# Design review: a minibinder for a TetR-like C-terminal domain

This site asks a binder to meet two kinds of chemistry at once. Its helices present alanines, other aliphatic side chains and tyrosine rings, while arginines and histidines lie close by, so a partner must cover a greasy surface without stranding polar groups. The target is a TetR-like C-terminal domain-containing protein from Actinomycetota.

Target sequence: RAGGDALRAVAAAYRDYARRHPGRYPAAQRSPDADDPDHVAASDRAVGAIYAILRGYGLDGDDAVDATRTLRSALHGFLALESAGGFGLPRDVDRSYDRLVAGLDVAFRSWPREG

Starting design: SEEFVEQLKKLAKKIDKLLDSDPDLDDAEIEELIIALGVLFYMVKSLEDPENYPYDEEIYESDKKSYKKYKKIVEKH

Modelled complex:
Amino acid sequence: RAGGDALRAVAAAYRDYARRHPGRYPAAQRSPDADDPDHVAASDRAVGAIYAILRGYGLDGDDAVDATRTLRSALHGFLALESAGGFGLPRDVDRSYDRLVAGLDVAFRSWPREG
Amino acid sequence: SEEFVEQLKKLAKKIDKLLDSDPDLDDAEIEELIIALGVLFYMVKSLEDPENYPYDEEIYESDKKSYKKYKKIVEKH
């Protein structure tokens, strides 16, 4: 499905950046400064781009809000743990990331609809 | 068209360069550009290999509008 492929491309872009800029990436995840309207505007645009991906799964309104929080939380949590050295078991971390993204794809395809 | 694909690739390269080197990007701009890079890479894959990377028509039109926005962000910096 087209939505799943776009999700994978965006997830890969997140990981590529976090790996290249581990110090900068954690700072990029903080909430926008309410006193900086350009920061707030950029944050709104970033969230809007995620909504476009979720519309590919048929998610909008409140469903898209919850799905966006799920997507961002899952990616940020994985990348933060990876950056902090939290994956010590002898298992390919790249494979674990791919399975996280595949799990999100399944979740969004079967996401409960409130309407 | 091959011209649009090249335009998408050029924009993606500019975004990647900004992400690597521009110290003035704020945190929200970084996340916006990360997402833009992912969207642009998918658009290129879909245009070059549509049999394996199909594009929903409605989403494609939305992403085309977003391309113009990403271009403006890059030009600002």

The 77-residue binder lays its second helix across the site, with support from its first helix and the connecting loop. All structures and binding outcomes here are computed, with no experiment behind them. Each step modifies the current lead, initially the starting design.

## Step 1: L25F + E31Y

The binder's loop residue Leu25 makes a backbone hydrogen bond to target Arg24. Binder Glu31, in helix 2, rests against and hydrogen-bonds to target Tyr14 and forms a salt bridge with Arg72. With L25F + E31Y, predicted binding is diminished. The variant cannot be placed reliably; added aromatic bulk at either position could be responsible.

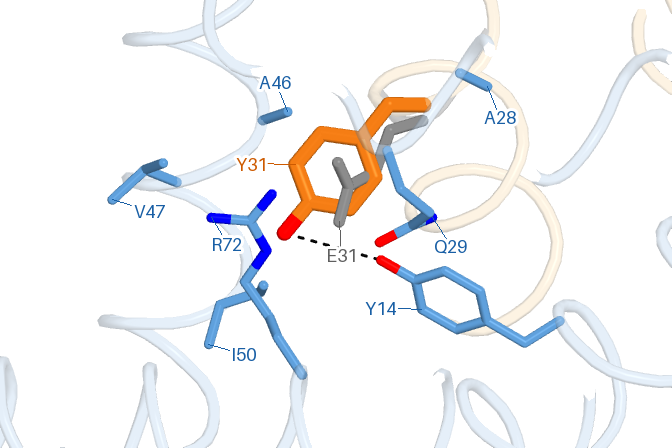
E31Y near target Tyr14 and Arg72, with the old side chain gray, the new one orange and target residues blue. The close-ups each come from a single predicted structure, whose polar contacts are dashed; the text goes by what most predictions agree on, which may be fewer bonds.

## Step 2: E32V + I34W

On binder helix 2, Glu32 lies against target Arg45 and Ala46, pairing with the arginine's charge, while Ile34 nestles among target Ala13, Tyr14 and Tyr17. The predicted outcome against the current lead is a large loss. No dependable pose emerges. Valine cannot form the salt bridge and tryptophan may be too big, but their effects are inseparable here.

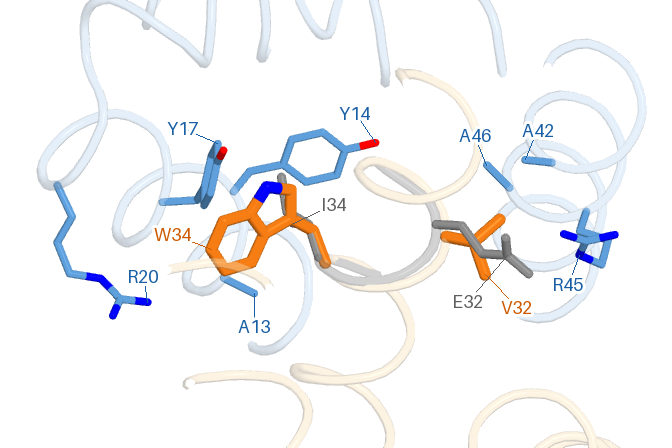
I34W and E32V, laid onto the earlier pose, near target Tyr14, Tyr17 and Arg45.

## Step 3: L19R

Leu19, in binder helix 1, leans on target Tyr17. L19R renders the binder far less sticky in the prediction. Its placement becomes uncertain, plausibly because a hydrophobic contact gives way to a positive charge near target Arg20.

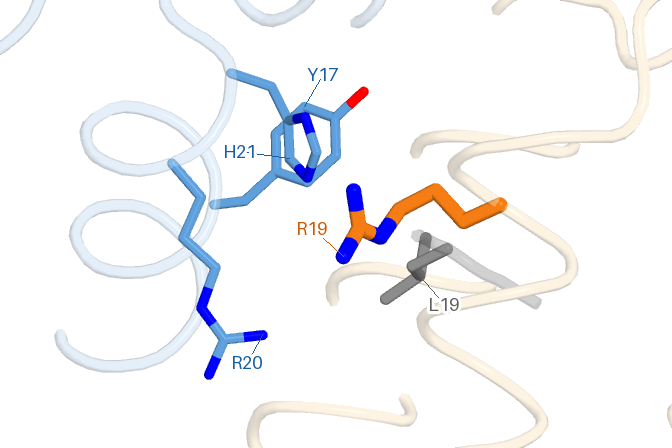
L19R beside target Tyr17, Arg20 and His21.

## Step 4: D27I + I35K

Binder Asp27, early in helix 2, touches target Ala28 and forms a salt bridge with Arg30. Binder Ile35 sits among target Val10, Tyr14, Ala46, Ala49 and Ile50. In terms of predicted binding, the pair is a long way back from the current lead. The pose is unresolved. Burying lysine's charge in that greasy pocket is a likely cost, though the Asp27 salt bridge is also forfeited.

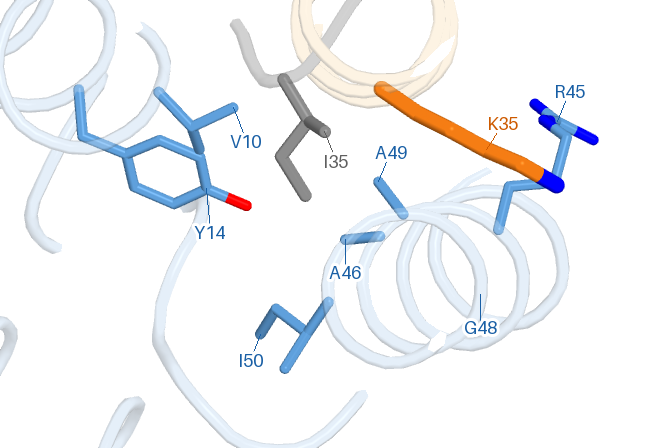
I35K among target Val10, Tyr14, Ala46 and Ile50.

## Step 5: G38L

Gly38, in binder helix 2, just grazes target Ala9, Val10 and Ala13. Relative to the current lead, G38L greatly weakens the modelled association. No trustworthy pose results, suggesting that the helices approach too closely here to admit leucine.

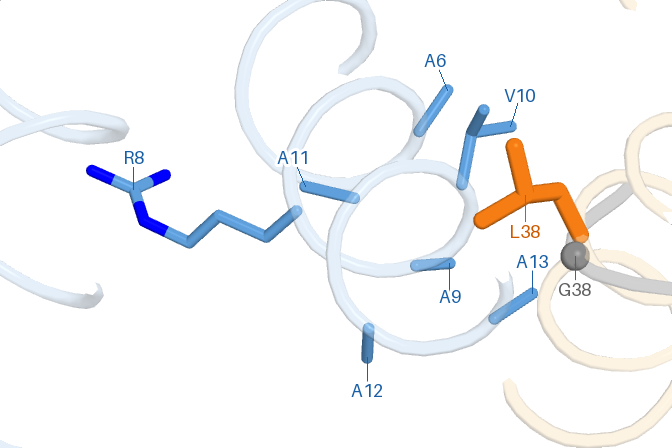
G38L, laid onto the earlier pose, against target Ala9, Val10 and Ala13.

## Step 6: I34M + I35V

Binder Ile34 adjoins the target's Tyr14 and Tyr17, and binder Ile35 occupies the pocket by target Val10 and Ile50. With both swaps, computed binding is reduced. The binder's position is again uncertain. Methionine is more flexible and valine shorter, so shape may matter as well as hydrophobicity, though neither swap is isolated.

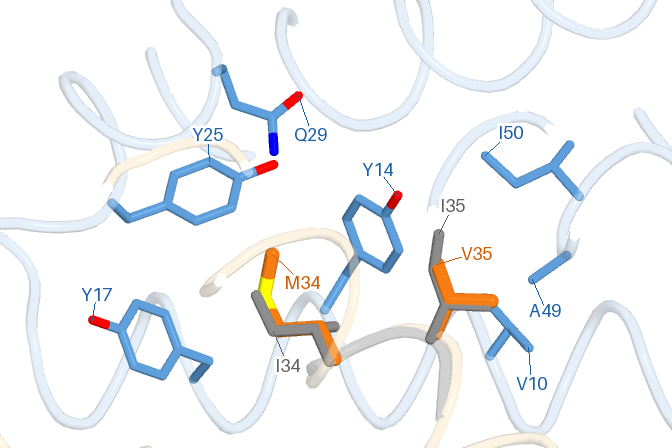
I35V and I34M near target Val10, Tyr14, Tyr17 and Ile50.

## Step 7: E31N

Binder Glu31 links target Tyr14 and Arg72. Against the current lead, the predicted outcome of E31N is a wash, and Glu31 stays. Asparagine gives up the salt bridge but hydrogen-bonds to target Tyr14 and Gln29. A compact polar group seems sufficient here, even without a charge.

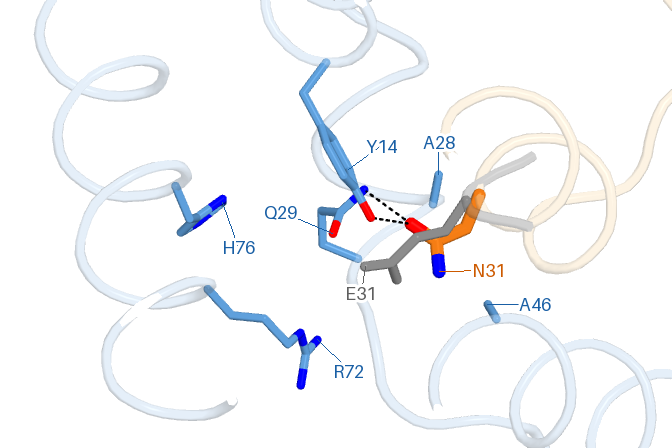
E31N near target Tyr14, Gln29 and Arg72.

## Step 8: D16E + I35Q

Asp16, in binder helix 1, forms a salt bridge with target Arg20, while binder Ile35 fills its hydrophobic pocket. Together the swaps make the modelled binder less sticky. No pose is well supported. D16E preserves charge, so a polar amide in the pocket is the likelier cause, although the pairing cannot prove it.

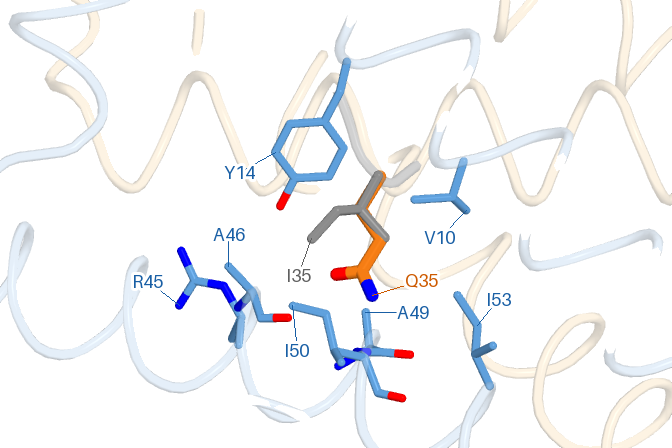
I35Q, laid onto the earlier pose, among target Val10, Tyr14 and Ile50.

## Step 9: D27Y + D56E

Binder Asp27 contacts target Ala28 and Arg30, and binder loop residue Asp56 only brushes target Ala2. For predicted binding, this pair falls behind the current lead. The variant has no reliable placement. Losing the Arg30 salt bridge may contribute, but neither swap is tested alone.

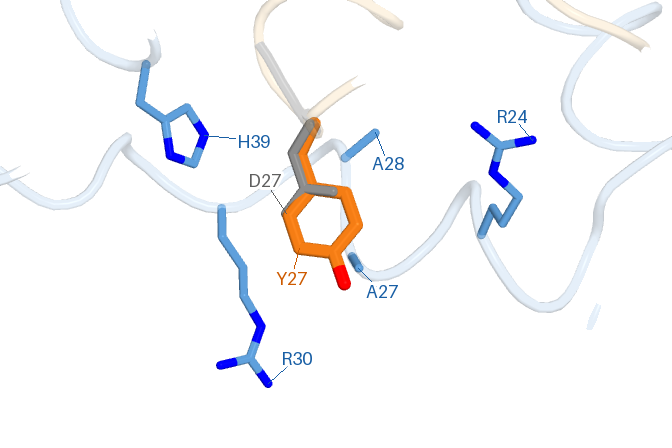
D27Y near target Ala28, Arg30 and His39.

## Step 10: V39L

Val39, in binder helix 2, scarcely reaches target Val10. Relative to the current lead, V39L greatly strengthens the predicted association and is carried forward. Leucine settles against target Val10 and Ile53, its extra reach apparently filling hydrophobic space that valine leaves empty. Elsewhere, binder Asp22 gains a backbone hydrogen bond to target Arg24, and binder Ile35 loses touch with target Ala49.

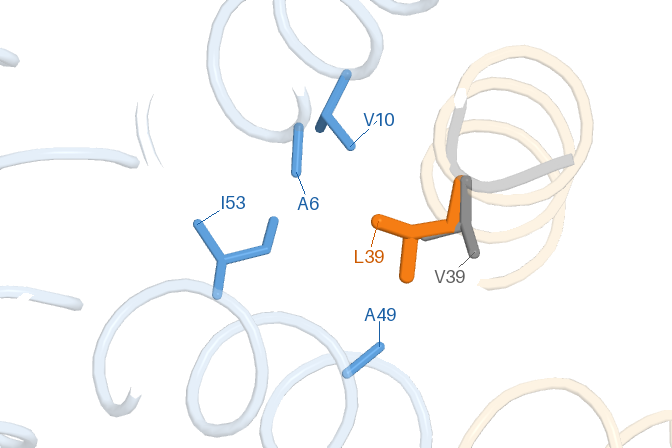
V39L near target Val10, Ala49 and Ile53.

## Step 11: E29Q + I73V

Binder Glu29, in helix 2, skims target Ala42, and binder Ile73, in helix 3, skims target Arg45. With E29Q + I73V, predicted binding is enhanced, and both swaps join the lead. Each new side chain now sits against that same partner. Removing a negative charge near target Asp38 may help, but the credit cannot be divided.

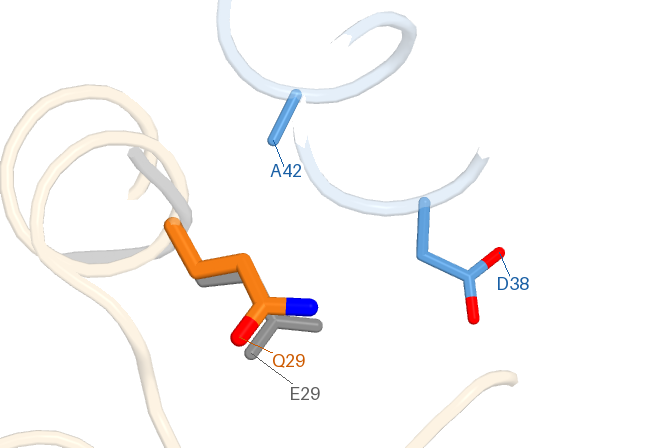
E29Q near target Asp38 and Ala42.

## Step 12: D26G

In the current lead, binder loop residue Asp26 lies against and hydrogen-bonds to target His39, though it is also near the like charge of target Asp36. The computed outcome of D26G is a loss. Glycine keeps no lasting target contact. The histidine interaction probably outweighs the repulsion, and glycine may also loosen the loop.

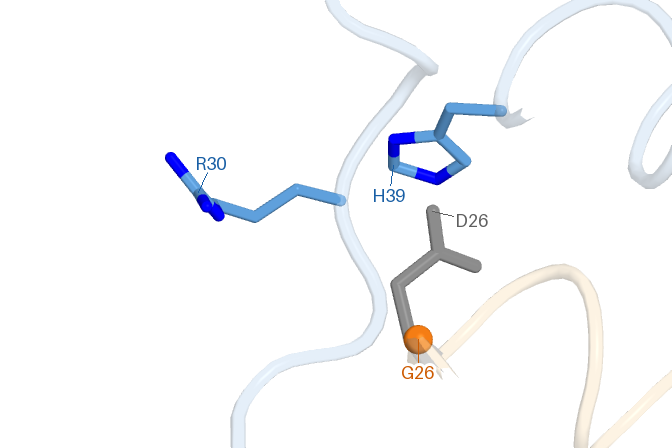
D26G near target Arg30 and His39.

## Step 13: D27G + I30V

Binder Asp27 now only grazes target Pro26 and His39, while Ile30, in binder helix 2, rests on target Tyr17. The pair leaves the binder less sticky in the model. Glycine lightly touches target Ala28 and Ser31, and valine still meets Tyr17. These contacts do little to explain the decline.

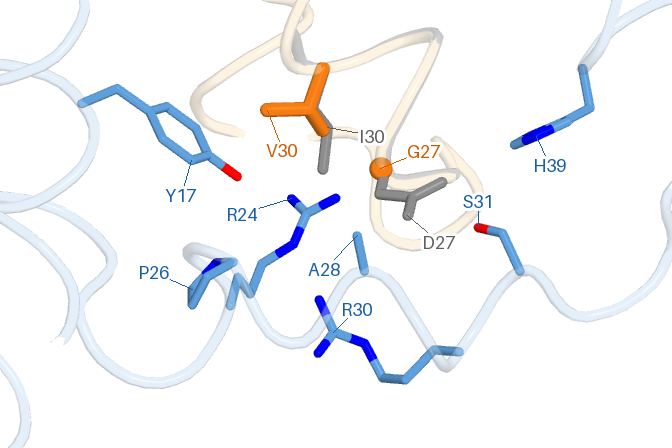
I30V and D27G near target Tyr17, Pro26, Ala28 and His39.

## Step 14: E32Y + I34Y

Binder Glu32 touches target Ala42 and pairs with Arg45; binder Ile34 contacts target Ala13, Tyr14, Tyr17 and Tyr25. In predicted binding, this is a major retreat from the current lead. The binder shifts. Its Tyr32 meets target Arg45 and Ala46 without a salt bridge, its Tyr34 retains only Tyr14 and Tyr17, and its Asp26 no longer lies against target His39. Either ring could be forcing the move.

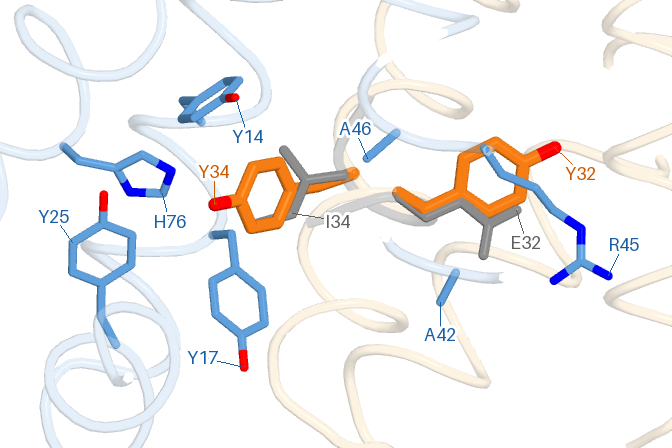
I34Y and E32Y near target Tyr14, Tyr17 and Arg45.

## Step 15: I35T

Binder Ile35 is enclosed by target Val10, Tyr14, Ala46 and Ile50. Relative to the current lead, I35T sharply weakens the computed association. Threonine hydrogen-bonds to target Tyr14 and touches Ala49, but abandons Val10, Ala46 and Ile50. One hydrogen bond apparently cannot repay that lost burial, consistent with the earlier variants that put shorter or more polar residues here.

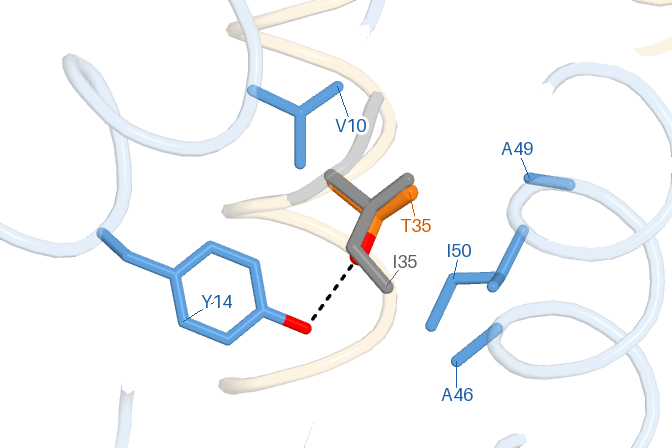
I35T among target Val10, Tyr14, Ala49 and Ile50.

## Step 16: I34Y

Binder Ile34 fits between target Ala13 and the neighbouring tyrosines. With I34Y alone, predicted binding is greatly diminished. The pose cannot be established, and this swap could by itself account for step 14. Alongside the tryptophan and methionine variants, it suggests a recess suited to a compact, branched side chain.

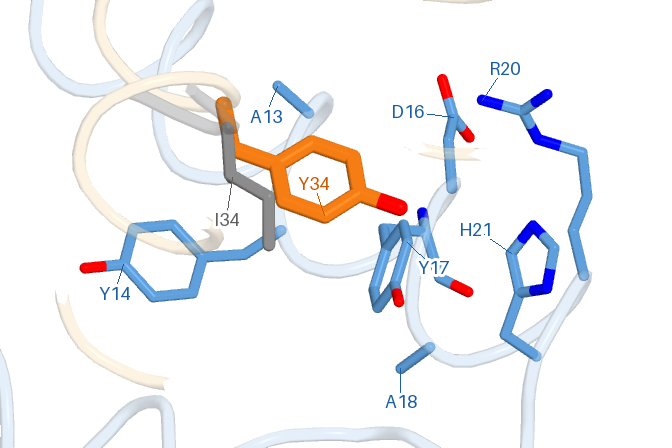
I34Y, laid onto the earlier pose, near target Ala13, Tyr14 and Tyr17.

## Step 17: D16E + A36Y

Binder Asp16 pairs with target Arg20, while Ala36, in binder helix 2, has no persistent target contact. The predicted outcome against the current lead is a gain, and both swaps are kept. Glu16 does not maintain the salt bridge, and Tyr36 only brushes target Arg45 and Ala49, so the contacts leave the gain largely unexplained. D16E is at least tolerated here, which points further toward I35Q in step 8.

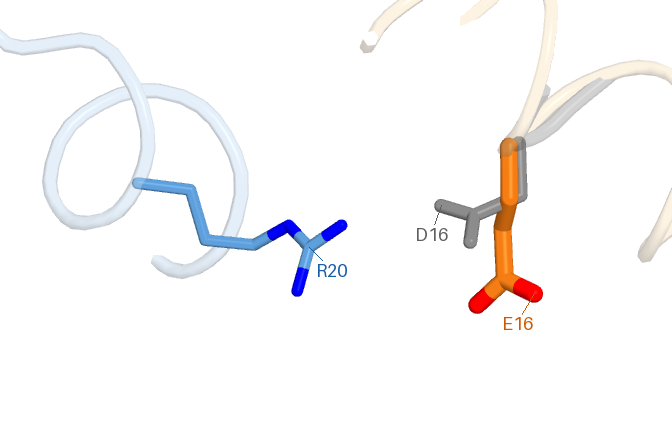
D16E near target Arg20.

## Step 18: E75D

Glu75, in binder helix 3, makes no sustained contact with the target. E75D leaves the modelled binder about as sticky as before and is not adopted. Aspartate is equally uninvolved, as suits a conservative swap away from the interface.

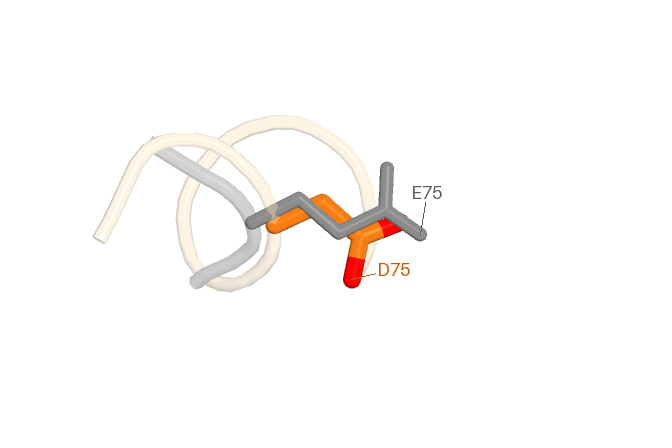
E75D, with no target residue close enough to draw.

## What this target wants from a binder

The best design carries D16E + E29Q + A36Y + V39L + I73V. Its predicted binding is far better than the start's, and its interface is modelled with confidence.

Final design: SEEFVEQLKKLAKKIEKLLDSDPDLDDAQIEELIIYLGLLFYMVKSLEDPENYPYDEEIYESDKKSYKKYKKVVEKH

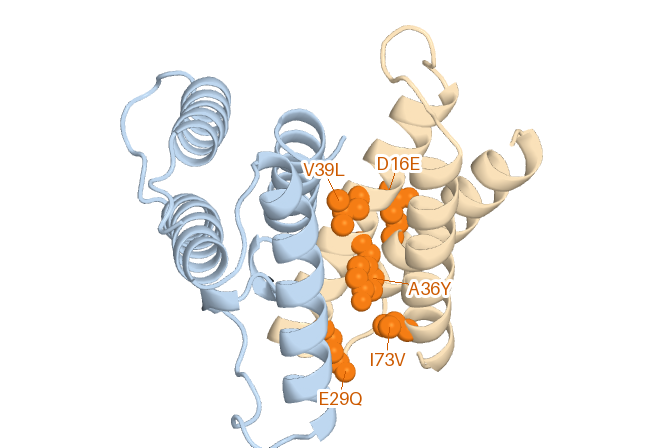
The final complex, with the target pale blue, the binder pale orange and side chains that differ from the start as orange spheres.

The predictions favor a closely fitted aliphatic core on binder helix 2: Ile34 against target Ala13, Tyr14 and Tyr17, Ile35 against Val10, Tyr14, Ala46 and Ile50, and Leu39 reaching Val10 and Ile53. Leucine at 39 is the one gain traced to a single swap. Binder position 38 appears to need glycine's small size, while binder Leu19 and Ile30 cover target Tyr17.

Around that core, the models favor polar partners, notably binder Asp26 for target His39. Binder position 31 accepts glutamate or asparagine to hydrogen-bond with target Tyr14. The salt bridges from binder Asp20 to target Arg20 and from binder Glu32 to target Arg45 persist, though neither is tested alone. Glu16, Gln29, Tyr36 and Val73 are supported only in their pairs.

The predictions argue against aromatic bulk at binder position 34, shorter or polar side chains at 35, a large residue at 38, arginine at 19 and glycine at 26. They favor added hydrophobic reach where there is room for it, with the snug contacts left intact.